The target was a DUF5675 family protein from Fibrobacter, possibly a single domain of it.

Target sequence: MKFKRIHINIERKIFLPDRTIGWMKISREYLDTDLKTWRSREYDPQGHFVCYTMEPTVRTGPKVPGKTAIPAGTYQCIITHSKRFQRPLPLILNVPGFAGVRIHGGNRPEDTQGCILAAFKHDEKSNIIYQNATSKVIEYMTEDYNEATLTIINKR

Starting minibinder sequence: MDELLEKLLEKYLEEAKKYKDDEDEAFEVVLTLILNYYKANGIPIDINELIKVVEEEIEKLYKEFKK

The predicted pose of the binder on its target:
Amino acid sequence: MKFKRIHINIERKIFLPDRTIGWMKISREYLDTDLKTWRSREYDPQGHFVCYTMEPTVRTGPKVPGKTAIPAGTYQCIITHSKRFQRPLPLILNVPGFAGVRIHGGNRPEDTQGCILAAFKHDEKSNIIYQNATSKVIEYMTEDYNEATLTIINKR
Amino acid sequence: MDELLEKLLEKYLEEAKKYKDDEDEAFEVVLTLILNYYKANGIPIDINELIKVVEEEIEKLYKEFKK
């Protein structure tokens, strides 16, 4: 099997004035060329837990540049080289009113600058995340090709 | 490079010139314009090849900006 789809699902769970904490599940599908149908490799249709996320706060009013979480919804996500970070990173496409939205490492709200931080651990007392998970997310996205969907849901 | 992609690049690379200070944003703008055109017209996409071509063209453009 040579064709794969990756579905990245972020469920935003903790909504704070300066940050949003979520959890990321990833599911994978592959094309069964004999049956010409897509088949899941996941027990859970939404995928398995991979890491925690941190974003800026979710706002219902006007966007505050660098400090506003992107709208919930479904986006295409690809791996491209970032000149800013000097490495390949996920890039989230066609986000209304936003550009340069990536998944990358970071621990605290000021590290986001409008992006999505990914980490393996979450300290529930401080709501800091840690142990950078970006390389693991990239690994899921690059096994056969670097295209994925990203779905973000507000689970208040 | 096929003829459609060449025409879209010629058109959309002009848009990239508006982003002289942000090569990453220039790349994203051009890529999404082409990708959205292909999807709107039902044209099959080799996303990895499209990324490669646009990266090469943006890099060429930015070398000219630095001269």

All structures and binding outcomes described here were computed predictions, not measurements.

A16G+N36D+K39R+E55Q: predicted binding deteriorated sharply versus the current lead, the starting design. On the binder's second helix, N36 had hydrogen-bonded to target N94 and K39 to target Q76. Aspartate gave up an amide donor and arginine altered the reach of the charge, but with no reliable pose to inspect, neither could be blamed.

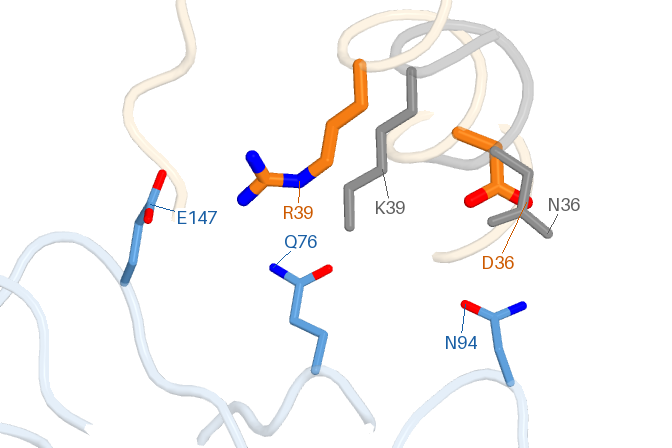
K39R and N36D near target Q76, N94 and E147, with old side chains in gray, new ones in orange and target residues in blue. Each close-up shows one of several predicted models, with close polar atoms joined by dashes; the description keeps to bonds found in a majority of the models.

The computed binding call for E23W+T32Y+N36Q+I51L was a large loss. Tryptophan could not reproduce the salt bridge from binder E23 to target K83, and tyrosine added bulk where T32 had rested against target L93. The model could not place this candidate with confidence.

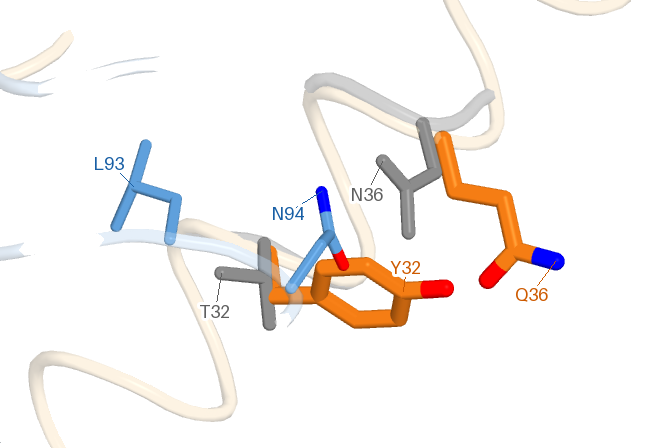
T32Y and N36Q overlaid on the lead's pose, beside target L93 and N94.

The verdict on K7E+E28Q+L35Y+E55D was much weaker predicted binding. Binder E28 had lain against target L91 and A99 and hydrogen-bonded to the G100 backbone, whereas L35 and E55 had only grazed the target. Glutamine can still form such a bond, so the old contacts did not explain why the pose became uncertain.

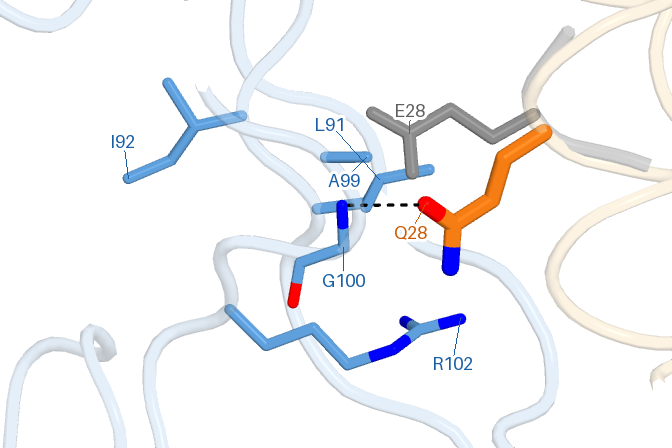
E28Q among target L91, I92, A99, G100 and R102.

Modelled binding by the E23Y+D24Q+L35V+N48D variant trailed far behind that of the current lead, with no dependable pose. Binder D24 had hydrogen-bonded to the backbone of target K83 and R84, next to the E23 salt bridge. Neutralizing both acids may have loosened the hold on this basic loop.

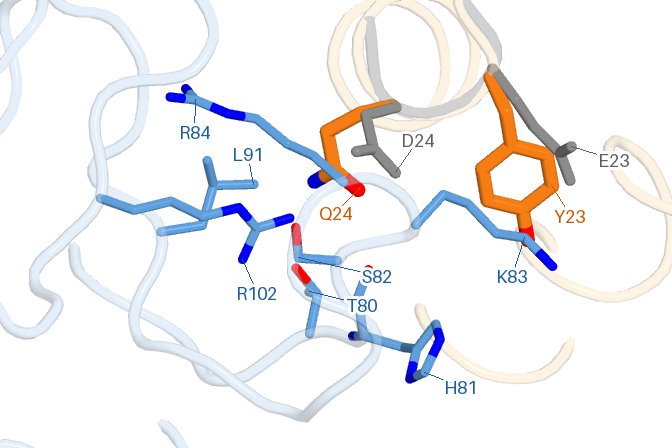
D24Q and E23Y overlaid on the lead's pose, near target S82, K83 and R84.

E10D+L35Y+I43L+E55D: predicted binding fell steeply, and the placement was unresolved. Binder E10 and I43 had made no lasting target contact, L35 had brushed target Q76 and L93, and E55 had brushed H81. Such marginal contacts offered no clear explanation.

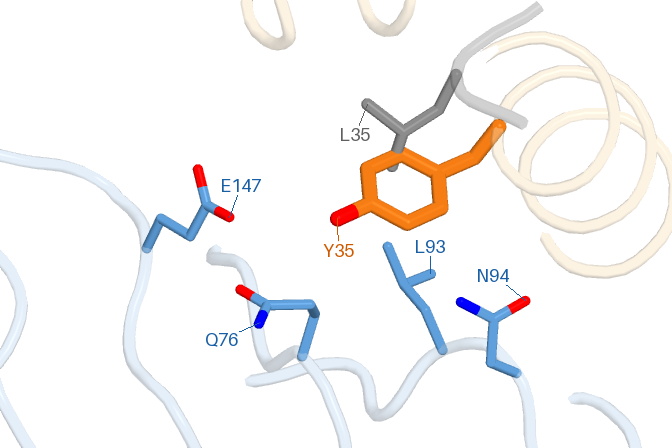
L35Y beside target Q76, L93, N94 and E147.

For F27Y+E28L+I51V+E55D, the predicted binding call was a heavy loss, without a trustworthy pose. Leucine removed the polar group through which binder E28 could bond to the target backbone. F27 and I51, both lying against target T80, respectively gained a hydroxyl and lost a carbon, which may also have disturbed the fit.

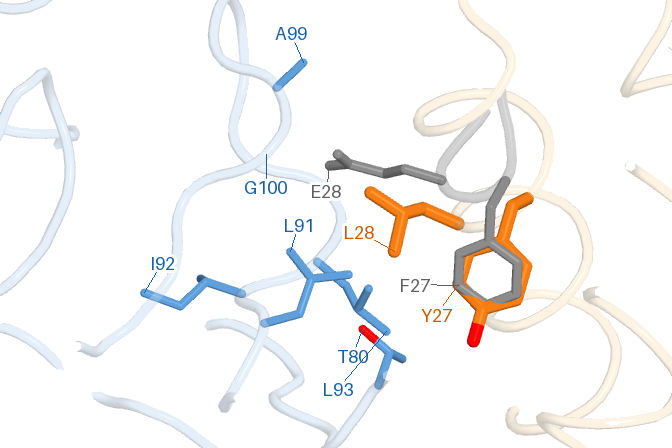
E28L and F27Y near target T80, L91, I92 and G100.

The computed verdict on L9M+T32S+N48K+E55G was greatly reduced binding, with no settled pose. Serine offered target L93 less surface than binder T32 had. On the third helix, a long cationic lysine replaced the short amide of N48, plausibly breaking its hydrogen bond to target N146.

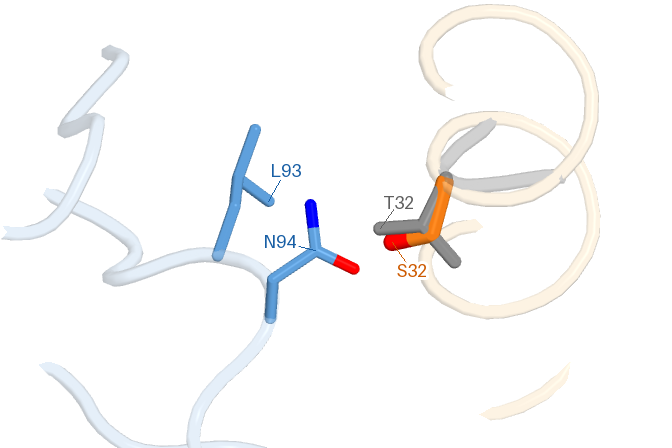
T32S overlaid on the lead's pose, beside target L93 and N94.

Predicted binding by D24S+L31I+L35D+K39S was far below that of the current lead, and its placement was doubtful. Serines were probably too short to keep the bonds from binder D24 to the target K83–R84 backbone and from K39 to target Q76. L35D also put a charge near the nonpolar target L93.

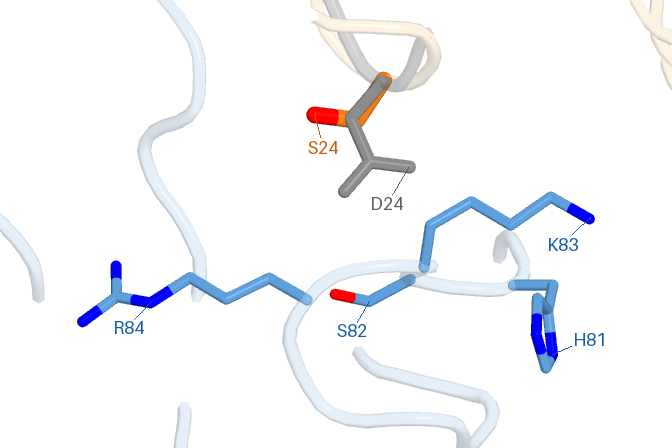
D24S overlaid on the lead's pose, beside target H81, S82, K83 and R84.

E23R+E25D+E28R+I47Y: modelled binding worsened greatly, leaving no credible pose. Arginine at binder position 23 would face target K83 with a like charge, turning attraction into repulsion. Another arginine could have crowded the site by target L91 and G100 that E28 had occupied.

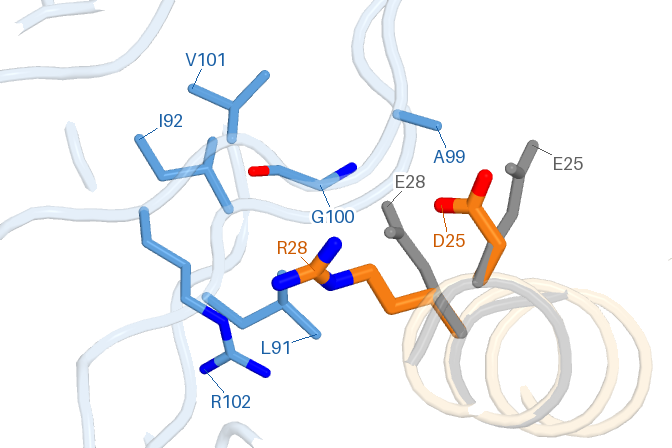
E28R and E25D overlaid on the lead's pose, near target L91, A99, G100 and R102.

The computed call on E28T+T32W+N36L+I47V was a large loss of binding, and the pose was uncertain. Threonine probably fell short of the target G100 backbone, while leucine could not keep binder N36's hydrogen bond to target N94. Tryptophan may have been too large beside target L93.

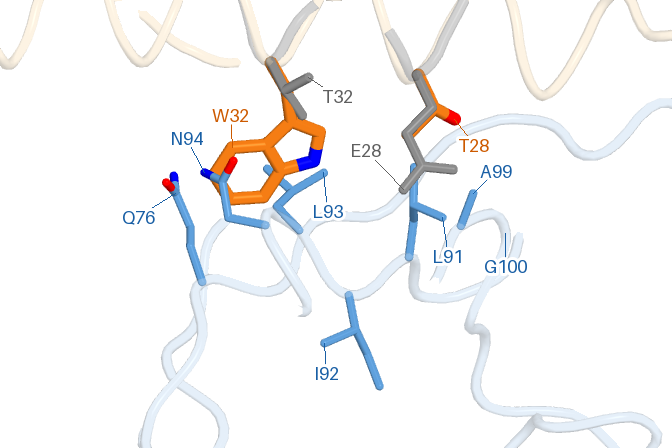
E28T and T32W overlaid on the lead's pose, near target L91, L93, N94 and G100.

The verdict on E25D+E28V+L35A+N48D was a steep decline in predicted binding, with no reliable placement. The side chains facing target A99 and L93 were shortened, and valine left binder position 28 without a polar tip. Aspartate also lacked the donor that N48 may have offered target N146.

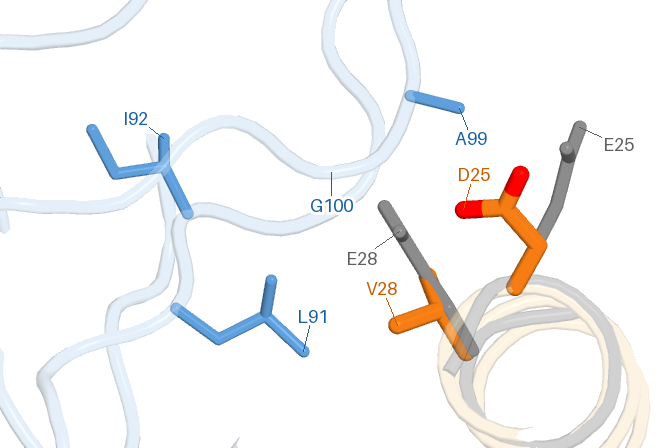
E28V and E25D overlaid on the lead's pose, near target L91, I92, A99 and G100.

Expected binding by E25F+E28R+I47E+E55N lagged far behind that of the current lead, and the model settled on no pose. Bulky residues replaced both binder glutamates that had touched target A99. I47E also brought an acid near the nonpolar target I78 and acidic E147, a likely mismatch with each.

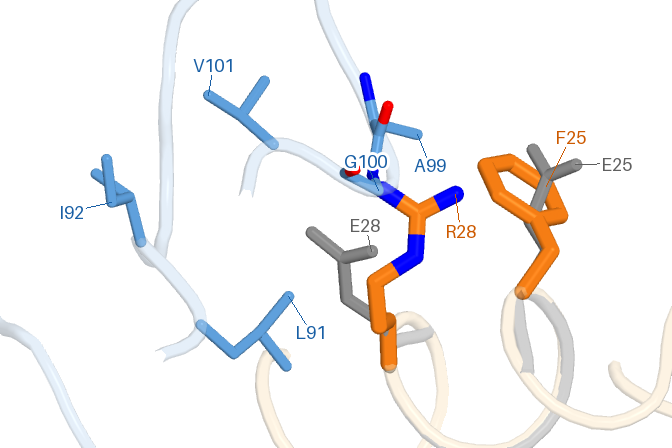
E28R and E25F overlaid on the lead's pose, near target L91, A99 and G100.

E6K+V29T+I43L+E55G: predicted binding dropped sharply, and the pose was doubtful. Of these binder residues, only E55 had approached the target, lightly, at H81, so the contacts did not account for the result. Glycine and threonine may instead have destabilized the binder's helices.

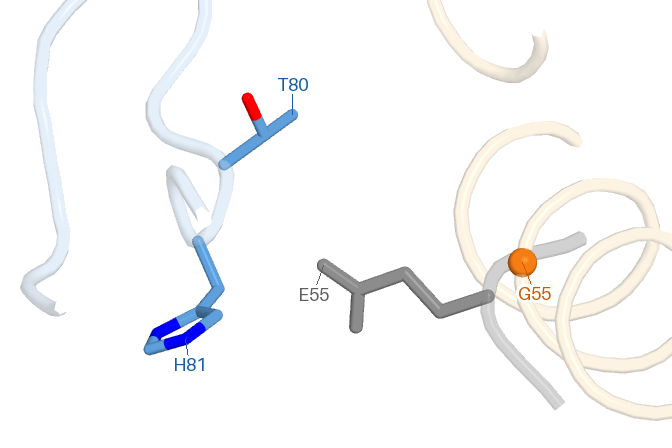
E55G near target T80 and H81.

The modelled binding call for D24W+N36S+K39L+N48S was a severe loss, with no convincing pose. Every replaced binder residue had formed a hydrogen bond: D24 to the target K83–R84 backbone, N36 to target N94, K39 to Q76 and N48 to N146. The hydrophobic or shorter replacements were unlikely to preserve that network.

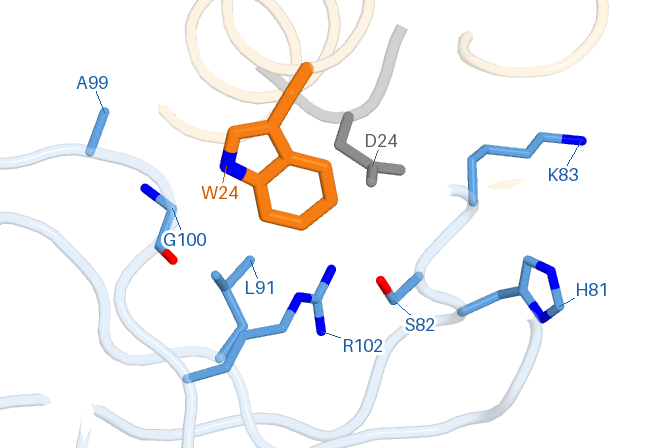
D24W overlaid on the lead's pose, near target H81, S82 and K83.

The computed verdict on E23K+F27M+T32S+I51L was much poorer binding, and the placement was unreliable. Lysine reversed the charge facing target K83. The other changes reshaped or reduced the binder's surface against target I78, T80 and L93, including removal of the rigid F27 ring.

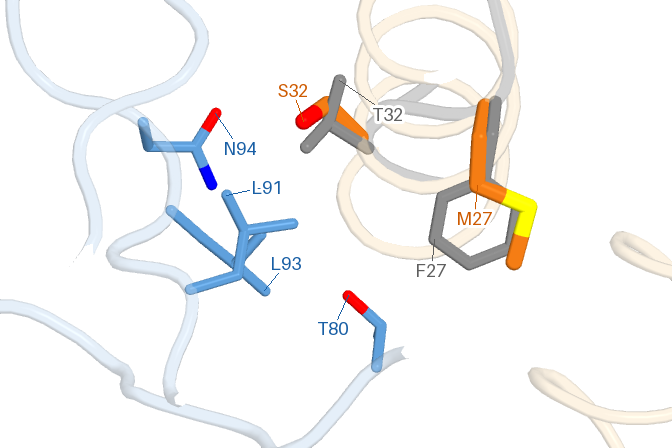
T32S and F27M overlaid on the lead's pose, near target T80, L91, L93 and N94.

Predicted binding by E28Q+L31F+T32E+I34V surpassed that of the starting design, and this candidate became the current lead. Binder Q28 lost the contact with target A99 but kept L91 and the G100 backbone bond, and added a bond to the I92 backbone. An amide both donates and accepts hydrogen bonds, which suits exposed main chain.

Where binder L31 had only skimmed target I78, the larger F31 packed against I78 and L93, apparently filling space over these nonpolar strand residues. E32 reached target N94 and hydrogen-bonded to its backbone, and the unchanged F27 gained contact with target L91. V34 stayed out of the interface. No single change could be credited, and E28Q had already appeared in a candidate that fared badly.

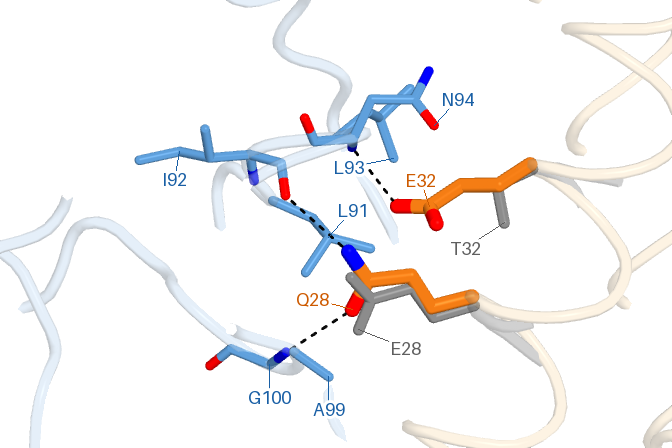
E28Q and T32E among target L91, I92, L93, N94, A99 and G100.

A16G+E25L+L35Y+K39R: predicted binding improved over the current lead, and all four changes were carried forward. Replacing a leucine that had hardly reached the target, binder Y35 packed against target Q76, L93 and E147 and hydrogen-bonded to E147. R39 exchanged the lysine's bond to Q76 for a salt bridge with the same glutamate. A ring bearing a hydroxyl suited this boundary between nonpolar and acidic surface.

Binder L25 touched target A99 only faintly, and G16 made no lasting contact. L35Y, K39R and A16G had each featured in earlier losses, so their value probably depended on the accompanying residues.

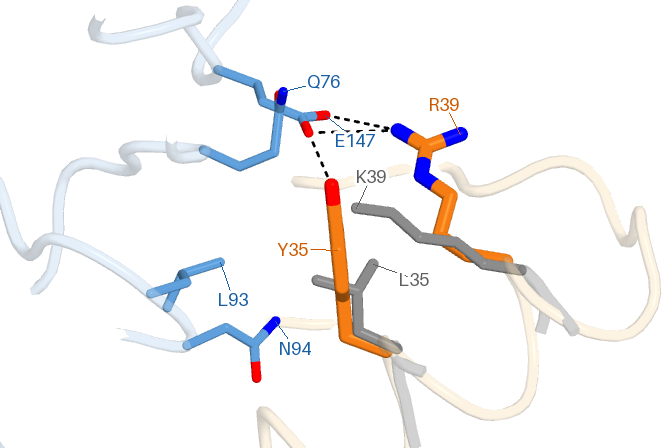
L35Y and K39R beside target Q76, L93, N94 and E147.

The predicted binding call for D24T+E32Y+Y35K+I47V was a large loss against the current lead, with no dependable pose. In that lead, binder E32 lay against target L93 and N94, and I47 against target I78, Y145, N146 and E147. The changes removed the carboxylates that had bonded to the target backbone at K83, R84 and N94, took away the Y35 ring and shortened I47. Any of these could have contributed.

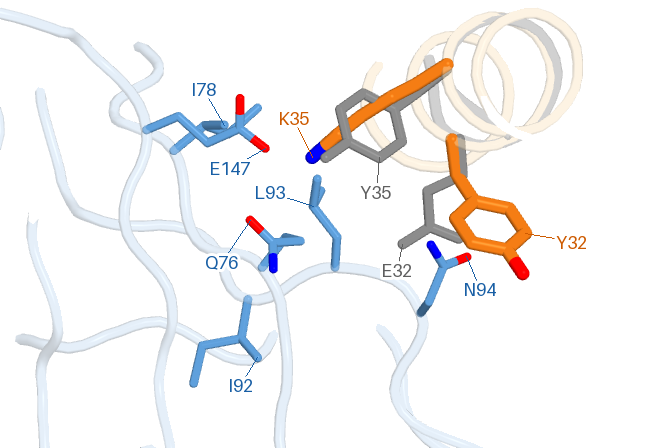
E32Y and Y35K overlaid on the lead's pose, near target Q76, L93, N94 and E147.

The verdict on E23Y+N36S+I47M+E55L was greatly reduced predicted binding, although a pose was obtained. Binder Y23 still lay against target K83, but the shorter S36 lost the hydrogen bond to target N94. M47 kept target I78 while losing Y145, N146 and E147, suggesting that branched isoleucine fitted that corner better. L55 lost the faint contacts with target T80 and H81, and the unchanged D24 no longer packed against target S82.

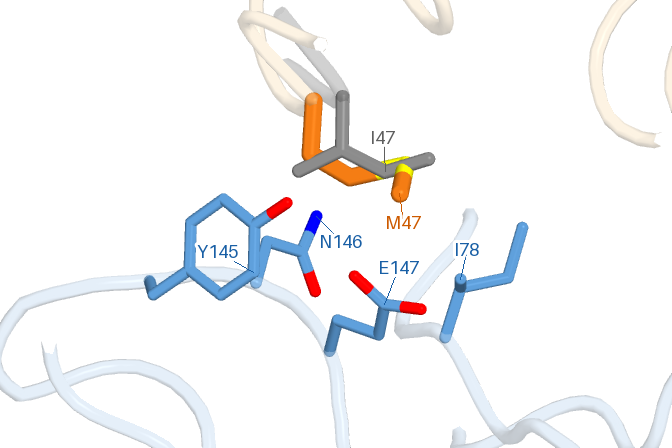
I47M near target I78, Y145, N146 and E147.

The best design overall carried A16G+E25L+E28Q+L31F+T32E+I34V+L35Y+K39R. It was predicted to bind far better than the starting design, with a confidently modelled interface.

Final minibinder sequence: MDELLEKLLEKYLEEGKKYKDDEDLAFQVVFELVYNYYRANGIPIDINELIKVVEEEIEKLYKEFKK

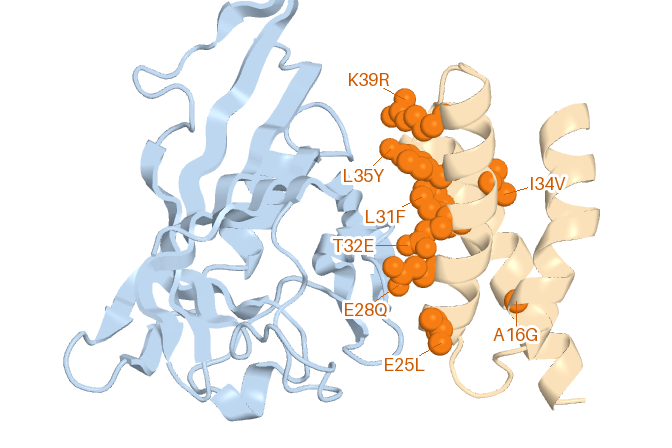
The final complex, with the target in pale blue, the binder in pale orange and side chains differing from the start as orange spheres.

The predictions favored a binder whose second helix covered target I78, T80, L91 and L93 with aromatic rings at positions 27, 31 and 35, supported by isoleucines at 47 and 51 on the third helix. Around this core, they favored polar side chains able to reach exposed target backbone: D24 for K83 and R84, Q28 for I92 and G100, and E32 for N94. Target E147 was met by the binder's Y35 hydroxyl and R39 charge. Binder N36 and N48 supplied amides for target N94 and N146, E23 lay against target K83, and the I45 backbone bonded to target Y145.

The predictions disfavored candidates with positive charge facing target K83, nonpolar, short or basic residues at binder position 28, aromatic bulk or serine at 32, or replacements of D24, F27, N36, I47, N48 or I51. Every candidate altering binder E23 or E55 also fared much worse, although E55's faint contacts did not explain why. Because changes were always made in groups, these preferences applied to combinations and remained inferences for any single position.